# Changing a nanobody against an Amniculibacterium four-helix bundle

The target was a four-helix bundle protein from Amniculibacterium, possibly one domain of a larger protein.

Target sequence: MERSKRFRNNNFQSIGRFPKIEQYGITNQIRRVTFSISANIAEGISRKTNADKARFINQAYSSSIEVLNFLIISHELTWIETEKYIELRKKIESITNKLNSFYNKLKNNDNLTT

Starting nanobody, numbered sequentially along its chain: QVQLQESGGGLVQAGGSLRLSCAASGRSLSDFAVAWFRQTPGKEREFVAAITLNGDSTLYADSVKGRLTISRGNAKNTVSLQMNVLKPDDTAVYYCAAVLLGSDDGSRYWGQGTQVTVSS

All structures and binding outcomes described here were computed, not measured.

## 1. T52Y, T58F and R108Y

With T52Y and T58F in CDR2 and R108Y in CDR3, the variant scored below the starting nanobody. Neither molecule could be placed reliably on the target, so no contacts explained the effect of the three aromatic side chains. The starting sequence remained the current lead.

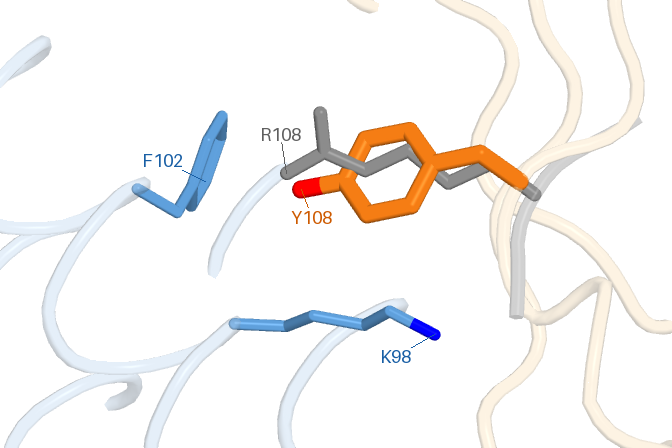
R108Y near target K98 and F102, with the old binder laid onto the new pose, the old side chain gray, the new one orange and target residues blue. Only one of the repeated predictions is pictured each time, with dashes for its possible hydrogen bonds; the text follows the consensus of the predictions, so the two can differ.

## 2. L53K, L101G and G106Y

Combining L53K in CDR2 with L101G and G106Y in CDR3 brought a large predicted gain. A well-defined complex appeared, in which binder K53 lay against target E76 and hydrogen-bonded to it through the backbone. Binder G101 grazed target E76 and T78, while Y106 found no lasting partner. Lysine may suit the acidic neighborhood, and glycine may have freed the loop, but no change could be credited alone. All three entered the current lead.

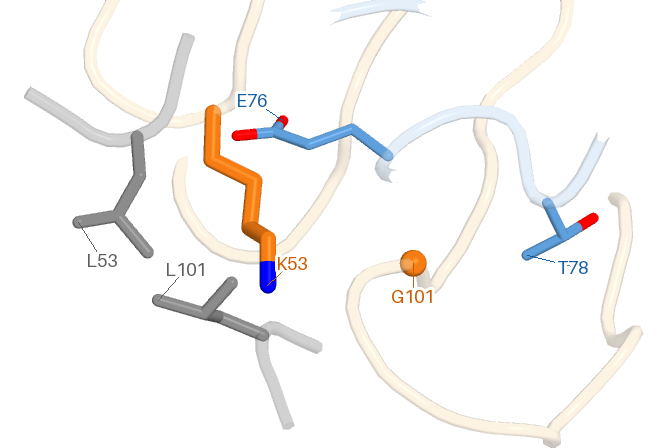
L53K and L101G with target E76 and T78.

## 3. A50V, L100F and G101D

The modelled interface deteriorated sharply with A50V in CDR2 and L100F and G101D in CDR3. Binder A50 had rested on target I73, L100 had brushed T78, and G101 had sat beside E76 and T78. The variant had no dependable placement. Added bulk or an aspartate near the target's glutamate could have been responsible, and the changes were dropped.

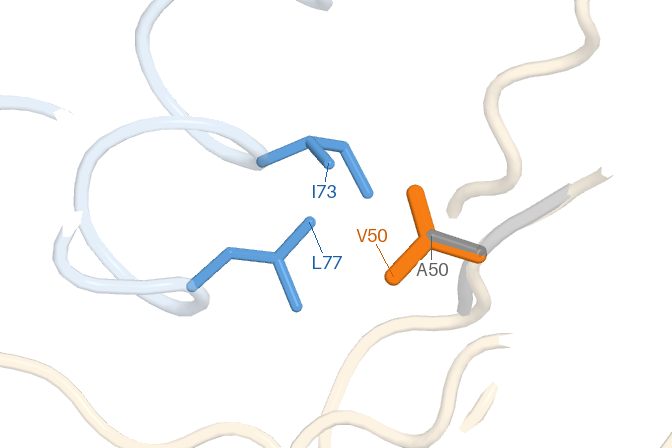
A50V with target I73 and L77, the variant laid onto the earlier design's pose.

## 4. K53L, S57N and R108L

A variant carrying K53L and S57N in CDR2 and R108L in CDR3 scored far below the current lead and was discarded. Its position on the target became uncertain. Previously, binder K53 had met target E76, S57 had touched I73, and R108 had hydrogen-bonded to T78 and the L77 backbone. Leucine cannot donate arginine's side-chain hydrogen bonds, which offered one possible explanation.

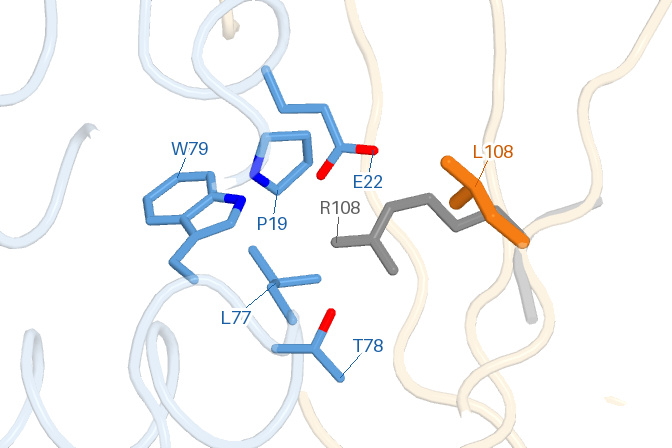
R108L with target P19, E22, L77, T78 and W79, the variant laid onto the earlier design's pose.

## 5. L59I and G102S

Together, L59I in CDR2 and G102S in CDR3 were expected to hurt binding. Binder position 59 lay against target F70 and I73 as either leucine or isoleucine, and position 102 had no consistent contact in either form. The contacts did not explain the loss, and the current lead stood.

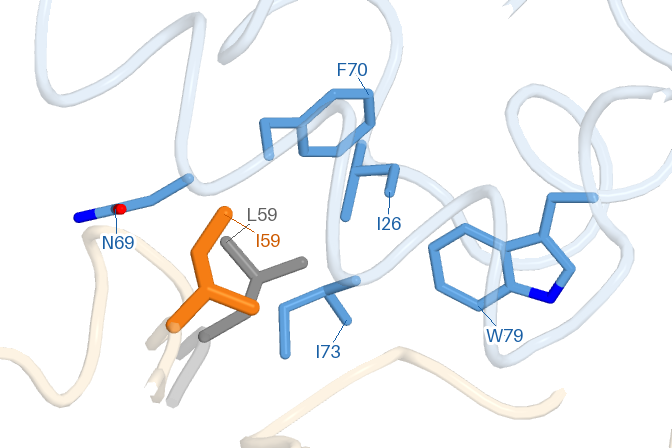
L59I with target I26, N69, F70, I73 and W79.

## 6. S57I

The single CDR2 change S57I left predicted binding essentially unchanged. Serine had touched target I73, and the larger isoleucine also reached N69 and I72 on the same helix. Binder F37, F47 and R108 picked up contacts with target Y24, but R108 lost its hydrogen bond to T78. More contact did not mean a better score, and S57 was kept.

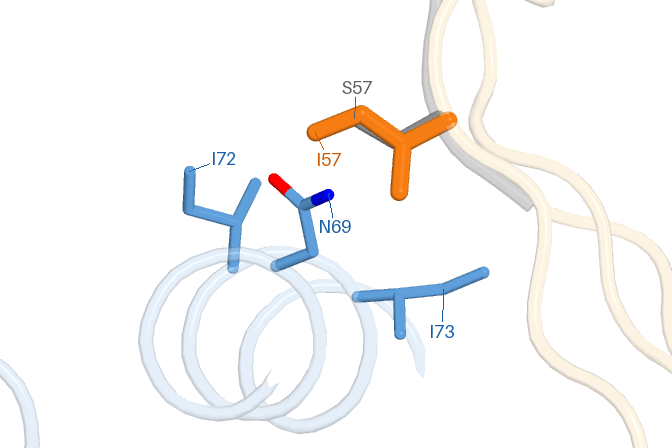
S57I with target N69, I72 and I73.

## 7. S57K and L59I

Pairing S57K with L59I in CDR2 produced a large predicted loss. Both binder positions had touched target I73, with L59 also meeting F70, but the variant no longer docked convincingly. Since L59I had kept these contacts in variant 5, a charged lysine beside this hydrophobic patch was the likelier culprit, though it was never tested alone. Neither change was kept.

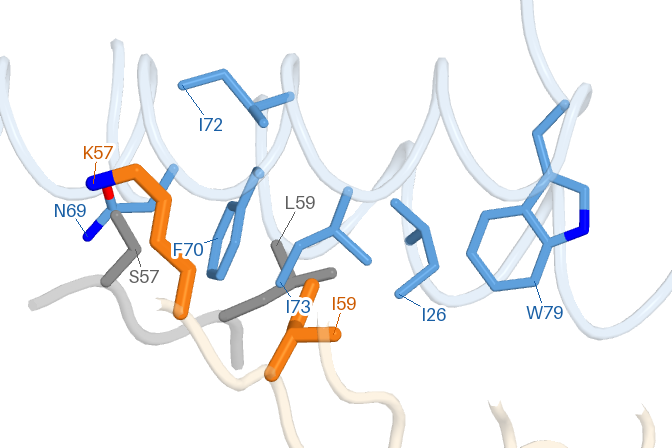
L59I and S57K with target I26, N69, F70, I72, I73 and W79.

## 8. A33Y, S57N and R108D

With A33Y in CDR1, S57N in CDR2 and R108D in CDR3, the nanobody was predicted to bind much more weakly. It also sat differently. Binder position 33 moved from target E76 to N69, F70 and I73, while position 57 left I73 and only skimmed S63 and E66. Binder D108 touched target L77 without arginine's hydrogen bonds. The bulky tyrosine may not have fitted where alanine had, but the charge reversal could also have driven the move. The variant was set aside.

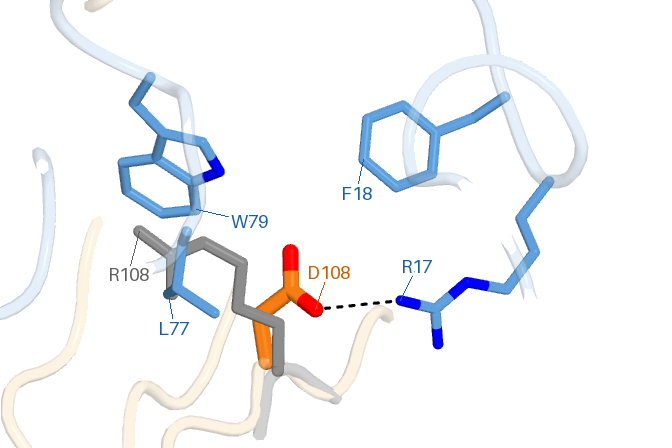
R108D with target R17, F18, L77 and W79, the old binder laid onto the new pose.

## 9. K53F, G101L and R108D

The combination of K53F in CDR2 with G101L and R108D in CDR3 scored well below the current lead and was not retained. No trustworthy complex emerged. All three binder positions had faced target E76 to T78, where a helix gives way to a loop. Removing two positive charges and adding a negative one plausibly suited this acidic region poorly.

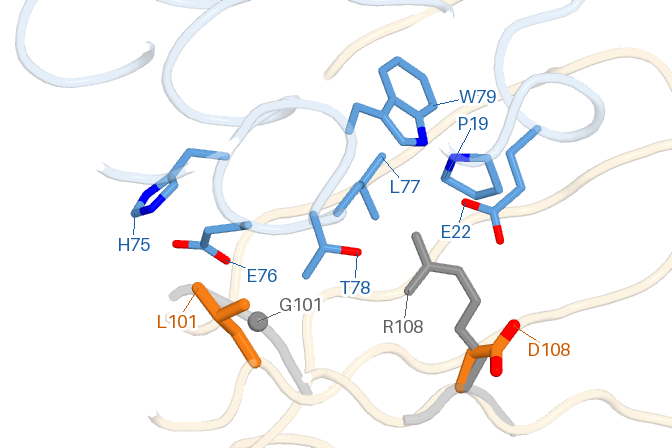
R108D and G101L with target P19, E22 and H75 through W79, the variant laid onto the earlier design's pose.

## 10. A35L, K53Y and L59Y

A steep predicted loss followed A35L in CDR1 with K53Y and L59Y in CDR2. Binder A35 had lightly touched target L77, K53 had met E76, and L59 had covered F70 and I73. The variant's placement was unresolved, so crowding by the larger side chains remained only a possibility. The current lead was unchanged.

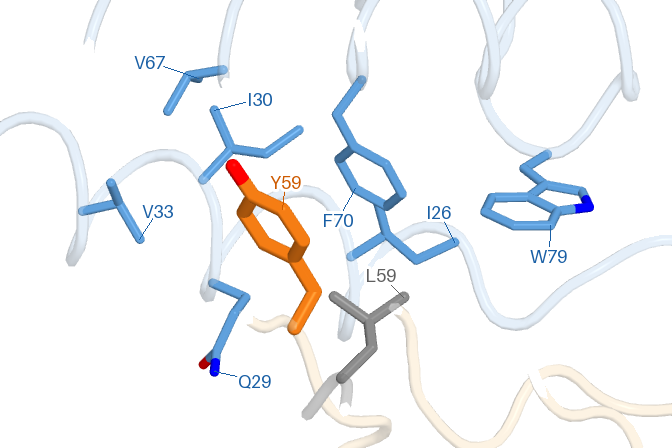
L59Y with target I26, Q29, I30, V33, V67, F70 and W79.

## 11. T52F

On its own, T52F in CDR2 was expected to hurt binding severely. The binder's threonine had nestled against target I73 and E76, and with phenylalanine there was no reliable docking. This isolated change suggested too little room for a ring against the helix, although losing the hydroxyl might also have mattered. T52 stayed.

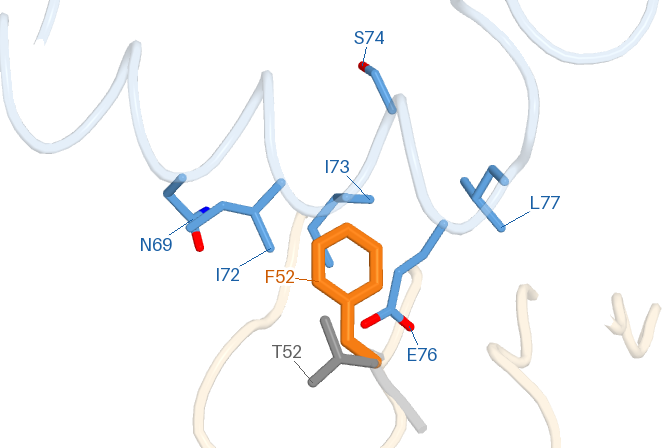
T52F with target N69, I72, I73, S74, E76 and L77, the variant laid onto the earlier design's pose.

## 12. D105N

The CDR3 change D105N scored about level with the current lead. Neither aspartate nor asparagine engaged the target consistently, which may explain why removing the charge mattered little. Binder R108 lost its hydrogen bond to target T78, again without an evident penalty. The change was not adopted.

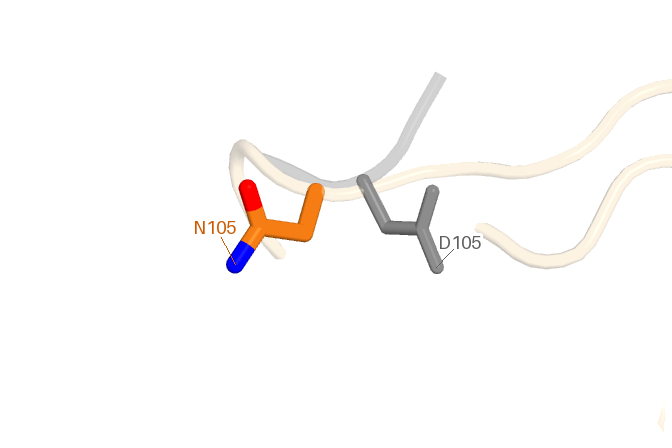
D105N, with no target residue close enough to be drawn.

## 13. G101R

With G101R in CDR3, the nanobody was predicted to bind more tightly. Glycine had only grazed target E76 and T78. After a shift in the binder's position, arginine lay along target H75 and T78 and hydrogen-bonded to the backbone of H75 and I80. Its long side chain ends in hydrogen-bond donors, which probably suited the carbonyl oxygens exposed where the helix ends. This variant became the current lead.

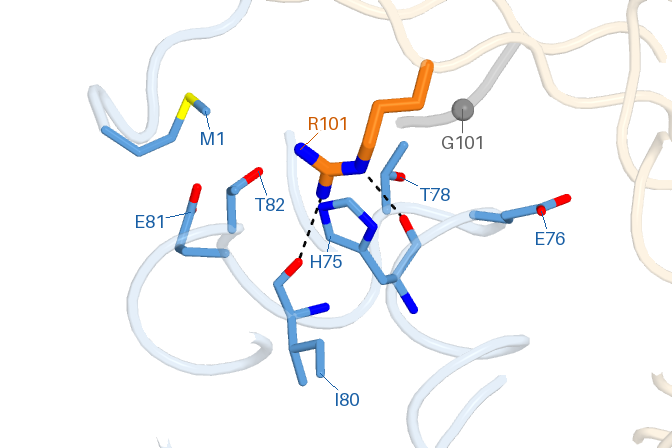
G101R with target H75, E76, T78, I80, E81 and T82, the old binder laid onto the new pose.

## 14. R101L and D104S

Changing CDR3 with R101L and D104S made the modelled interface deteriorate markedly. Binder L101 still touched target H75 and T78 but could not replace arginine's hydrogen bonds, while position 104 stayed disengaged. The binder shifted, and its A50 left target I73. Binder D62 lost both a hydrogen bond to target Q29 and a potentially repulsive approach to E66. The result suggested that arginine's polar tip mattered, though D104S could have contributed. Both changes were dropped.

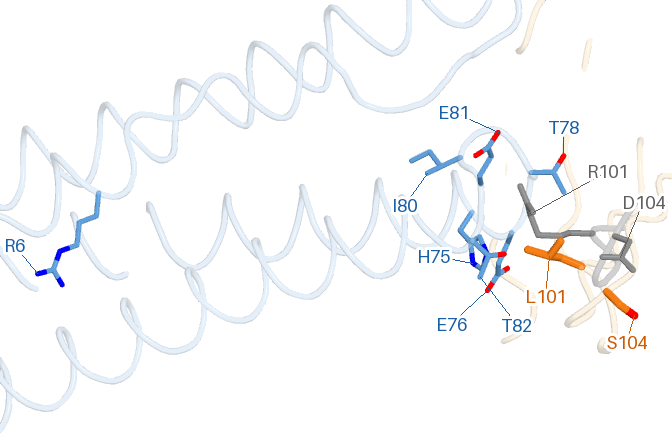
R101L and D104S with target R6, H75, E76, T78, I80, E81 and T82.

## 15. L59F and D105G

The modelled interface improved with L59F in CDR2 and D105G in CDR3. In the current lead, binder L59 had touched target I26, F70 and I73, and phenylalanine extended that reach to I30 and E66. Binder D105 had come to rest on target F7, a contact that glycine gave up. The ring probably filled the largely hydrophobic surface between two helices more fully, although the changes were not separated. Both were carried forward.

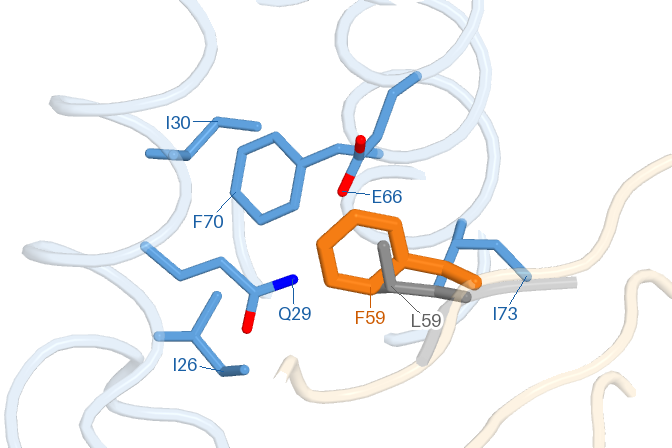
L59F with target I26, Q29, I30, E66, F70 and I73.

## 16. K53L, S57L and F59L

Placing leucines in CDR2 through K53L, S57L and F59L gave a variant that scored far below the current lead. Binder L53 preserved lysine's contacts with target E76, including the backbone hydrogen bond, which needs no particular side chain. Binder L57 pressed on target N69 and I72, where serine had only brushed these and I73. Binder L59 fell short of target I30 and E66, A35 left L77, and D62 moved away from E66. The lost ring and lost positive charge were both plausible causes, and the variant was discarded.

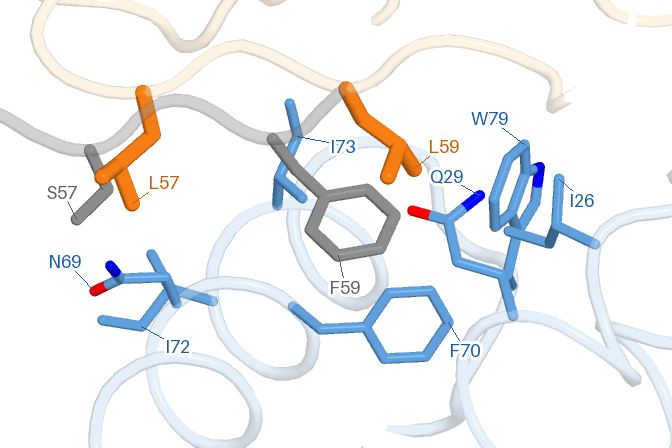
F59L and S57L with target I26, Q29, N69, F70, I72, I73 and W79.

## 17. A33H and R101H

Introducing A33H in CDR1 and R101H in CDR3 led to a heavy predicted loss and no credible docking. Binder A33 had sat against target E76, and R101 had bonded to the backbone of H75 and I80. Histidine may have been too bulky at the first position or too short and weakly charged at the second. Neither change was kept.

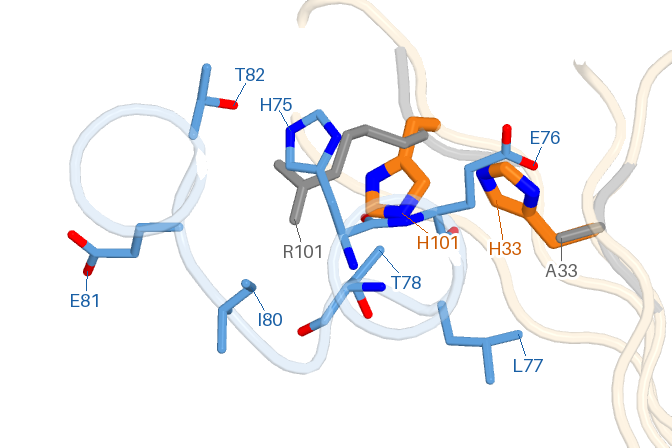
R101H and A33H with target H75, E76, L77, T78, I80, E81 and T82, the variant laid onto the earlier design's pose.

## The resulting nanobody and what the target favored

Variant 15 was the best overall. It carried L53K, L59F, L101R, D105G and G106Y, had a confidently modelled interface, and scored far above the starting nanobody.

Final sequence: QVQLQESGGGLVQAGGSLRLSCAASGRSLSDFAVAWFRQTPGKEREFVAAITKNGDSTFYADSVKGRLTISRGNAKNTVSLQMNVLKPDDTAVYYCAAVLRGSDGYSRYWGQGTQVTVSS

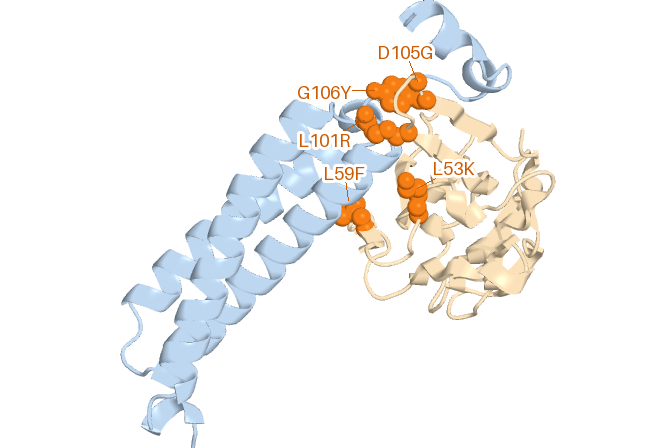
The whole final complex, with the target pale blue, the binder pale orange and side chains that differ from the start as orange spheres.

The predictions favored a hydrophobic side chain at binder position 59, with phenylalanine spanning target I26, I30, F70 and I73 in the best design. At the helix end and loop from target H75 to I80, they favored long hydrogen-bond donors. Binder R101 had the clearest support, from a single change. Binder K53 and R108 also appeared worth keeping, though they were only replaced in combinations.

Compact binder residues A33, A35, A50 and T52 lay against target I73, E76 and L77, while position 57 tolerated isoleucine without a predicted gain. Binder V99 and Y106 added contact with target L77 and T78. The unchanged framework completed the interface, with F47 against target I26 and W79, Y60 and D62 hydrogen-bonded to Q29, and salt bridges from D62 to target R32 and from K65 to target E66.

The predictions argued against a ring at binder position 52 and, less directly, against extra bulk at 33, 35 and 50. They also disfavored variants that removed positive charge or added acidic residues facing target E76 to T78.